Q: A tryptophan, the bulkiest of side chains, sits on a helix near the start of the target, a type III secretion protein from Thalassomonas. The target sequence is: MFKKLQIDWLVLMANLYIQQEKFTKALCLLEAAQLQAPERADIKKGLAFTFLELGEGRRCLDVLKMLRDQPFSKDEKASLLLLQSRALWSCGDHDKAQRAIQARIAMLATEARG

The starting design is a 74-residue minibinder: MSRAERFKKFLRALGLIGEEEEDSTGADEEILKSFQEALDKLPDDMSAEEFIKALAKIVNEYEKRFKEYKRRKQ

Backbone model:
């Protein structure tokens, strides 16, 4: 099994592959990391993004459901809503995609401190 | 703002890339590049079990090289 530090290296390398737009390679690493540390939200964020870029919008949405219960910052939640909107749009659910954008706007408008 | 710039901002907000480029230390860049080259050599058609085994060997080897490289730079 992989040590915690080694999983960090897998995630780092997957993020580098994402930056290089090598999404199939990034997916292989992220799936291996997900098996080793299924609780890590950073792995799921990478998976969701990578699935979307590979045209797997439904799988992206499934991963995003797993992230809804995480204690993300407001900025992270806003970014995840944008990702959700993109995935919904790619699946043809344009009304739901617009609702996701509207939810992001409402979330940002309720900020208590700037 | 171009599509490419919007893409990078989105990745930063998700925490998938850093705000500054990852070129701060030469050791990290060299090790990461070697790590990527080793991963690129792996066949694309490996089973999940075969891939995990091969990945474990690569990760263990590069962990040792990283520790050795840092010791030498000290």
């Amino acid at each position: 099994m992989f040590k915690k530090l080694q999983i960090d290296w897998l995630v780092l390398m997957a993020n580098l592959y994402i930056q290089q737009e090598k999404f199939t390679k990034a997916l292989c690493l992220l799936e291996a990391a997900q098996l080793q540390a299924p609780e890590r939200a950073d792995i799921k964020k990478g998976l969701a993004f990578t699935f979307l870029e590979l045209g797997e919008g439904r799988r992206c949405l499934d991963v995003l459901k797993m992230l809804r219960d995480q204690p993300f910052s407001k900025d992270e939640k806003a970014s995840l809503l944008l990702l959700q909107s993109r995935a919904l749009w790619s699946c043809g659910d344009h009304d739901k995609a617009q609702r996701a954008i509207q939810a992001r706007i409402a979330m940002l408008a309720t900020e208590a401190r700037g | 703002m171009s599509r490419a710039e919007r893409f990078k901002k989105f990745l930063r907000a998700l925490g998938l890339i850093g705000e500054e480029e990852e070129d701060s230390t030469g050791a990290d860049e060299e090790i990461l590049k070697s790590f990527q080259e080793a991963l690129d050599k792996l066949p694309d058609d490996m089973s999940a079990e075969e891939f995990i085994k091969a990945l474990a060997k690569i990760v263990n080897e590069y962990e040792k090289r990283f520790k050795e490289y840092k010791r030498r730079k000290q």

What kind of evidence is there on how they fit together?

A: The structures and outcomes are all computed, with a model judging each interface in place of any measurement. Each variant is compared with the parent sequence, meaning the best design so far.

Q: Assume L11I is introduced in the binder's first helix. Is binding predicted to drop?

A: No, it's predicted to stay level. Leucine rests against the target's I18 and F49, and the similarly greasy isoleucine keeps both while reaching Q19. The parent sequence stands.

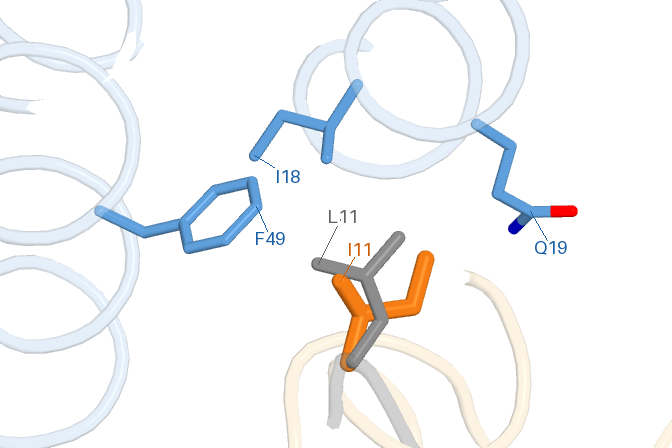
L11I beside target I18, Q19 and F49, with the old side chain gray, the new one orange and target residues blue. The close-ups each come from a single predicted structure, whose polar contacts are dashed; the text goes by what most predictions agree on, which may be fewer bonds.

Q: What's the verdict on F51L, in the third helix?

A: Neutral, with predicted binding about unchanged, so it isn't kept. The phenylalanine lies on target C28 and L29, the leucine on C28 and A32. Elsewhere, backbone hydrogen bonds form to target Y17 and K25, while binder E63 loses its salt bridge to target K3. These shifts may cancel.

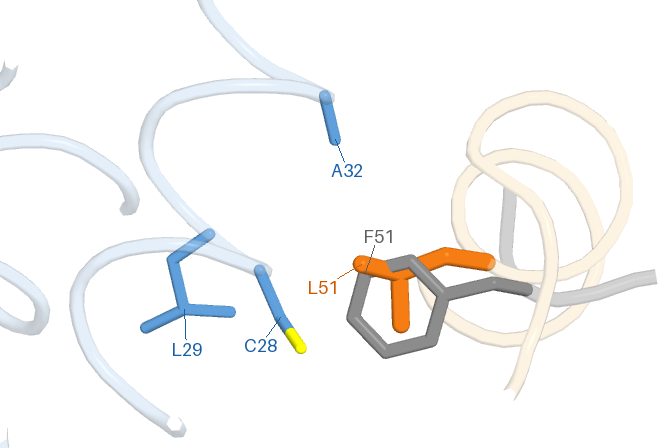
F51L with target C28, L29 and A32.

Q: Tell me plainly whether L11E helps or harms binding.

A: Neither, in the model, and the parent sequence stays. Glutamate gives up leucine's packing on target I18 and F49 and finds no lasting partner. With isoleucine also level, this position seems to contribute little.

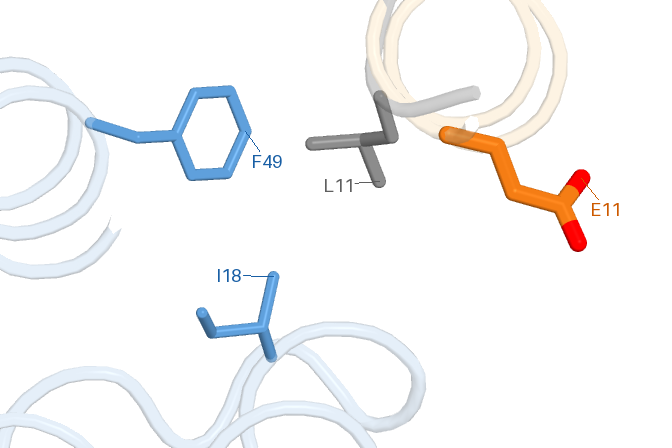
L11E near target I18 and F49.

Q: Does F35Y, in the second helix, lose or gain affinity?

A: Neither gain nor loss is predicted, so it's set aside. Both rings lie against target W9, that tryptophan, and M13. The new hydroxyl hydrogen-bonds to the W9 backbone, but the salt bridge from binder E63 to target K3 disappears, perhaps offsetting it.

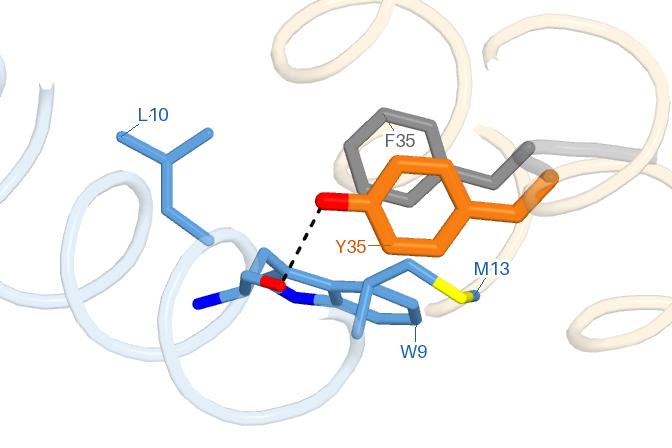
F35Y alongside target W9, L10 and M13.

Q: Suppose F7I goes into the first helix. Is binding expected to drop?

A: No, it's expected to rise. Isoleucine keeps the ring's contacts with target F23 and F49 and adds I18 and E21. Binder R3 also forms salt bridges with target E21 and E53, although binder L16 loses some packing. The smaller side chain may let this helix settle closer. F7I joins the parent sequence.

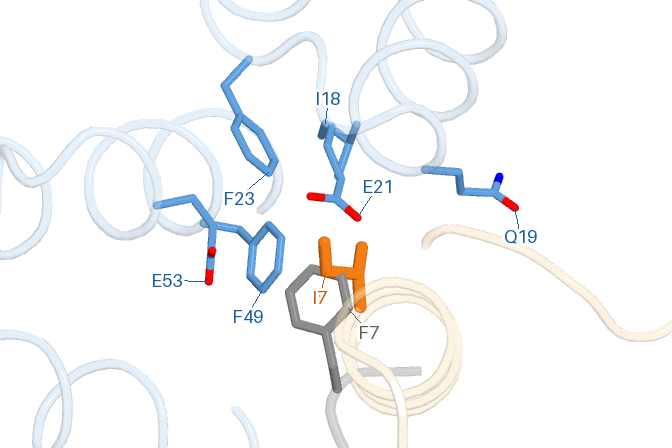
F7I among target I18, Q19, E21, F23, F49 and E53.

Q: What's the verdict on F10P+I17Q?

A: Unfavourable, with weaker predicted binding, so neither is kept. In the first helix, F10 covers target F49, L82 and L83, whereas proline reaches only F49 and tends to distort helices. In the following loop, glutamine only grazes target N15, where isoleucine packs. Proline is the likelier culprit, but the two effects can't be separated.

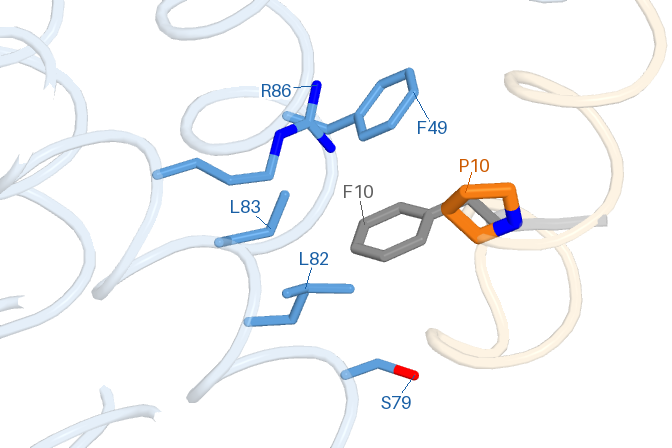
F10P with target F49, S79, L82, L83 and R86.

Q: Plainly, does D40F in the second helix help or harm?

A: It harms predicted binding badly and is rejected. Aspartate hydrogen-bonds to target Y17 and pairs with the positive charge of K25, and a phenylalanine side chain can do neither. The model can't place this variant reliably, so its contacts are unknown.

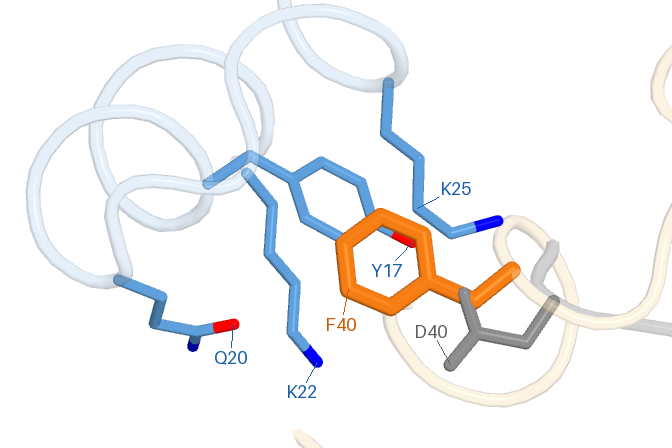
D40F near target Y17, Q20, K22 and K25, with the variant laid onto the earlier design's pose.

Q: With F7I in place, does F35Y lose or gain affinity?

A: Neither, by prediction. Here either ring simply lies on target M13, and the hydroxyl finds no partner. The parent sequence keeps F35.

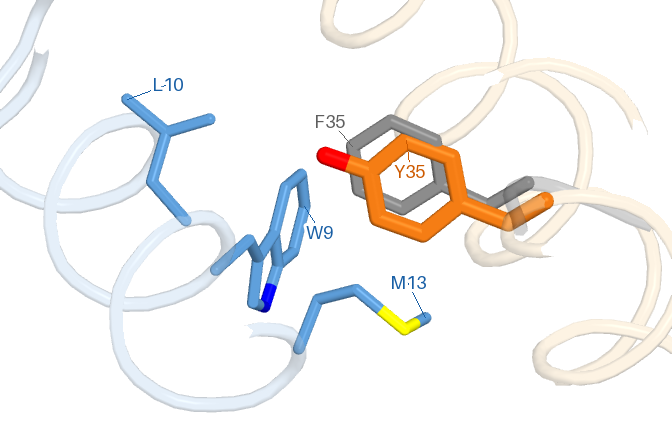
F35Y by target W9, L10 and M13.

Q: Assume L32M is made in the second helix. Is binding predicted to drop?

A: No, it's predicted to hold steady. Methionine takes over leucine's contact with target L12, apparently an even exchange of hydrophobic side chains. L32 stays.

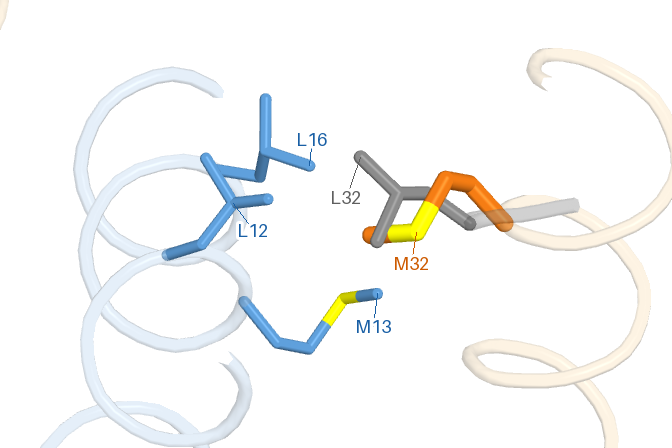
L32M next to target L12, M13 and L16.

Q: What's the verdict on D40S?

A: Unfavourable, as modelled binding weakens. Serine is short and uncharged, and it holds neither target Y17 nor K25. Nearby, binder L39 slips off target L29. Since both a small and a bulky replacement fare worse, aspartate's polar contacts probably matter, and D40 remains.

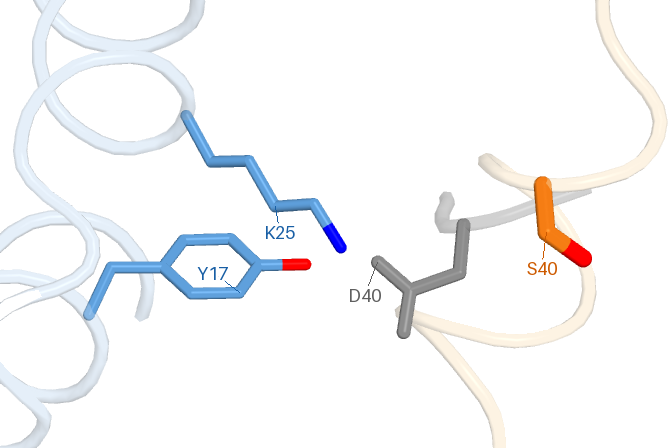
D40S with target Y17 and K25.

Q: Tell me plainly whether Q36I, in the second helix, helps or harms.

A: It harms, with a large predicted loss, so it's discarded. Isoleucine packs against target M13 and Y17 as glutamine does, but has no amide to hydrogen-bond with Q20. Packing alone seems insufficient here.

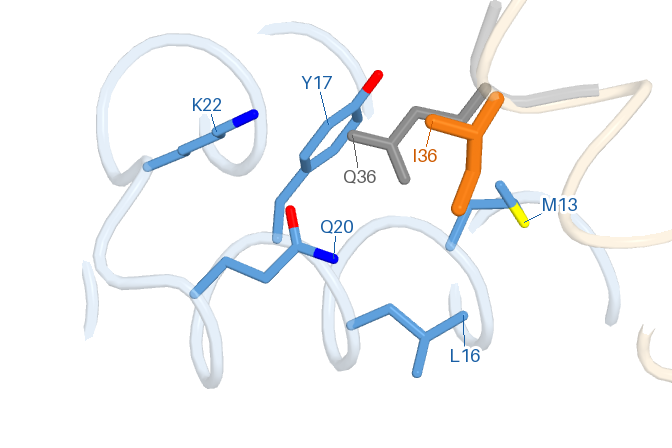
Q36I amid target M13, L16, Y17, Q20 and K22.

Q: Does L14P, late in the first helix, lose or gain affinity?

A: It loses predicted affinity and isn't kept. Leucine nestles against target K45, S79 and L80, with a backbone hydrogen bond to K45. Proline loses that bond and only brushes K45 and E76. Binder R3 and I7 also let go of target E21, suggesting that the disturbance travels along the helix.

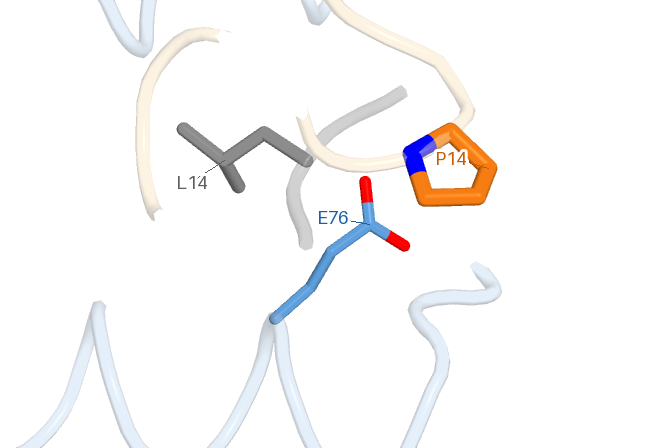
L14P near target E76, with the old binder laid onto the new pose.

Q: Suppose A13S+F66Y is introduced. Is binding expected to drop?

A: No, it's expected to rise, and both mutations enter the parent sequence. In the first helix, alanine hardly reaches target S79, while serine's hydroxyl hydrogen-bonds to it. In the third, tyrosine keeps phenylalanine's place on target W9, and binder Y62 comes back onto that ring. Either mutation, or both, could be responsible.

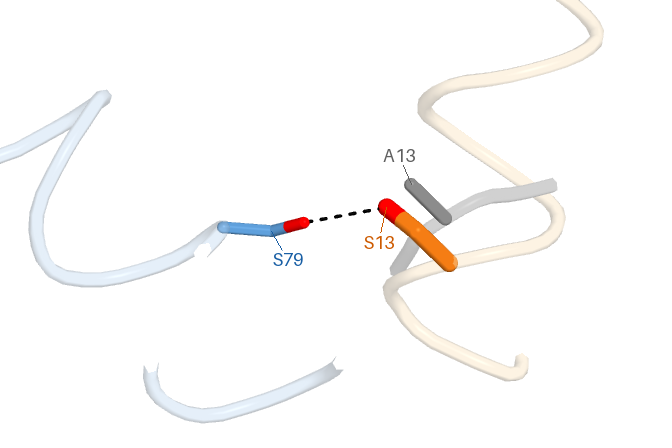
A13S beside target S79.

Q: What's the verdict on Q36M?

A: Unfavourable, with weaker computed binding. Methionine keeps target M13 and Y17, adds L16 and gains a backbone hydrogen bond to Y17. Yet like isoleucine it loses the bond to Q20, which strengthens the case for glutamine's amide. Q36 stays.

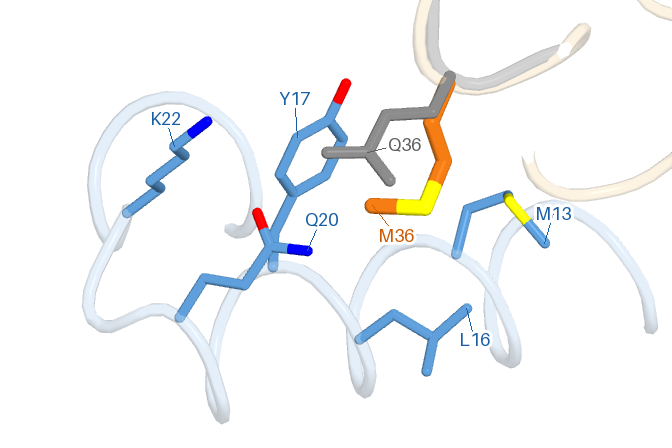
Q36M with target M13, L16, Y17, Q20 and K22.

Q: Plainly, does I17V+E63L help or harm?

A: It harms predicted binding, so the pair is dropped. In the loop, valine leaves target N15 and only skims Q19. In the third helix, E63 makes a salt bridge to target K3, hydrogen-bonds to Q6 and leans on W9, whereas leucine merely packs against L5 and Q6. Losing those polar links is a plausible cause, though valine may contribute.

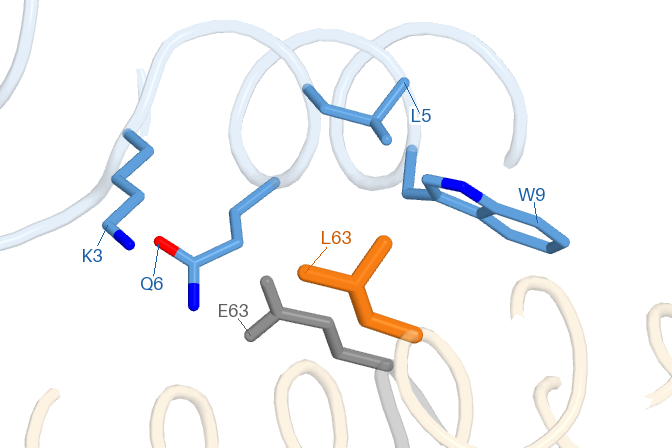
E63L near target K3, L5, Q6 and W9.

Q: Does A48I, in the third helix, lose or gain affinity?

A: It gains predicted affinity and is carried forward. Alanine makes no consistent contact, while isoleucine extends to target E31, A32 and L35, apparently covering unused surface. Binder L32 also picks up target M13 and L16. The gain comes even though binder D40 loses its salt bridge to target K25, hinting that its bond to Y17 matters more.

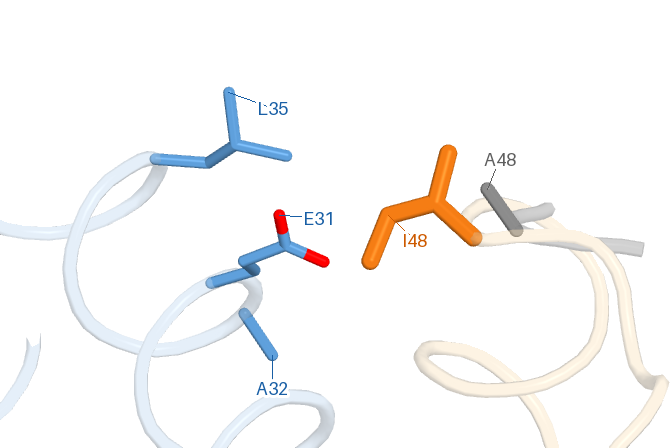
A48I against target E31, A32 and L35.

Q: Assume F10Y+E63K is introduced. Is binding predicted to drop?

A: Yes, it's predicted to drop sharply, and neither mutation is kept. Tyrosine retains target F49, S79 and L83, adds L82 and hydrogen-bonds to the L83 backbone. Lysine abandons target K3, Q6 and W9 and scarcely meets L5. Putting a positive charge where glutamate pairs with K3 looks the likelier cause, but neither mutation is tested alone.

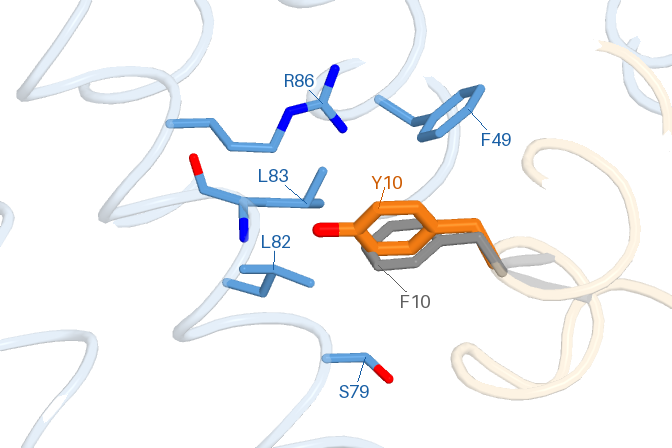
F10Y with target F49, S79, L82, L83 and R86.

Q: Which design comes out best overall?

A: The one carrying F7I+A13S+F66Y+A48I. It has far better predicted binding than the start, and the model is confident in its interface. Its sequence is: MSRAERIKKFLRSLGLIGEEEEDSTGADEEILKSFQEALDKLPDDMSIEEFIKALAKIVNEYEKRYKEYKRRKQ

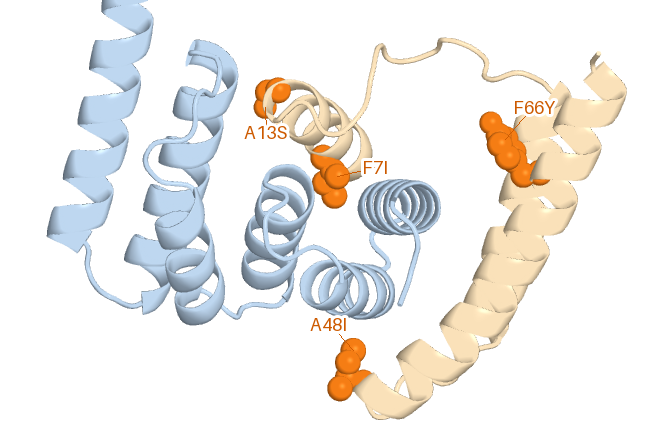
The whole final complex, with the target pale blue, the binder pale orange and side chains that differ from the start as orange spheres.

Q: What does this target want from a binder?

A: The predictions favour hydrophobic packing from all three helices, secured by well-placed polar groups. In the binder's first helix, that means isoleucine at 7 against target I18 and F49, which comes with salt bridges from binder R3, and large nonpolar side chains at 10 and 14 facing target F49, L80 and L83. In the third, isoleucine at 48 reaches target A32 and L35, while aromatic rings at 62 and 66 meet target W9. Serine at 13 suits target S79, although its benefit is only seen together with Y66.

The favoured polar anchors are glutamine at 36 for target Q20, aspartate at 40 for Y17, and probably glutamate at 63 for K3 and Q6. Binder positions 11, 32, 35 and 51 tolerate the replacements tried, without predicted gain. The predictions argue against swapping the polar anchors for hydrophobic side chains, shrinking D40 to serine and putting proline in the first helix, and more tentatively against a positive charge facing target K3.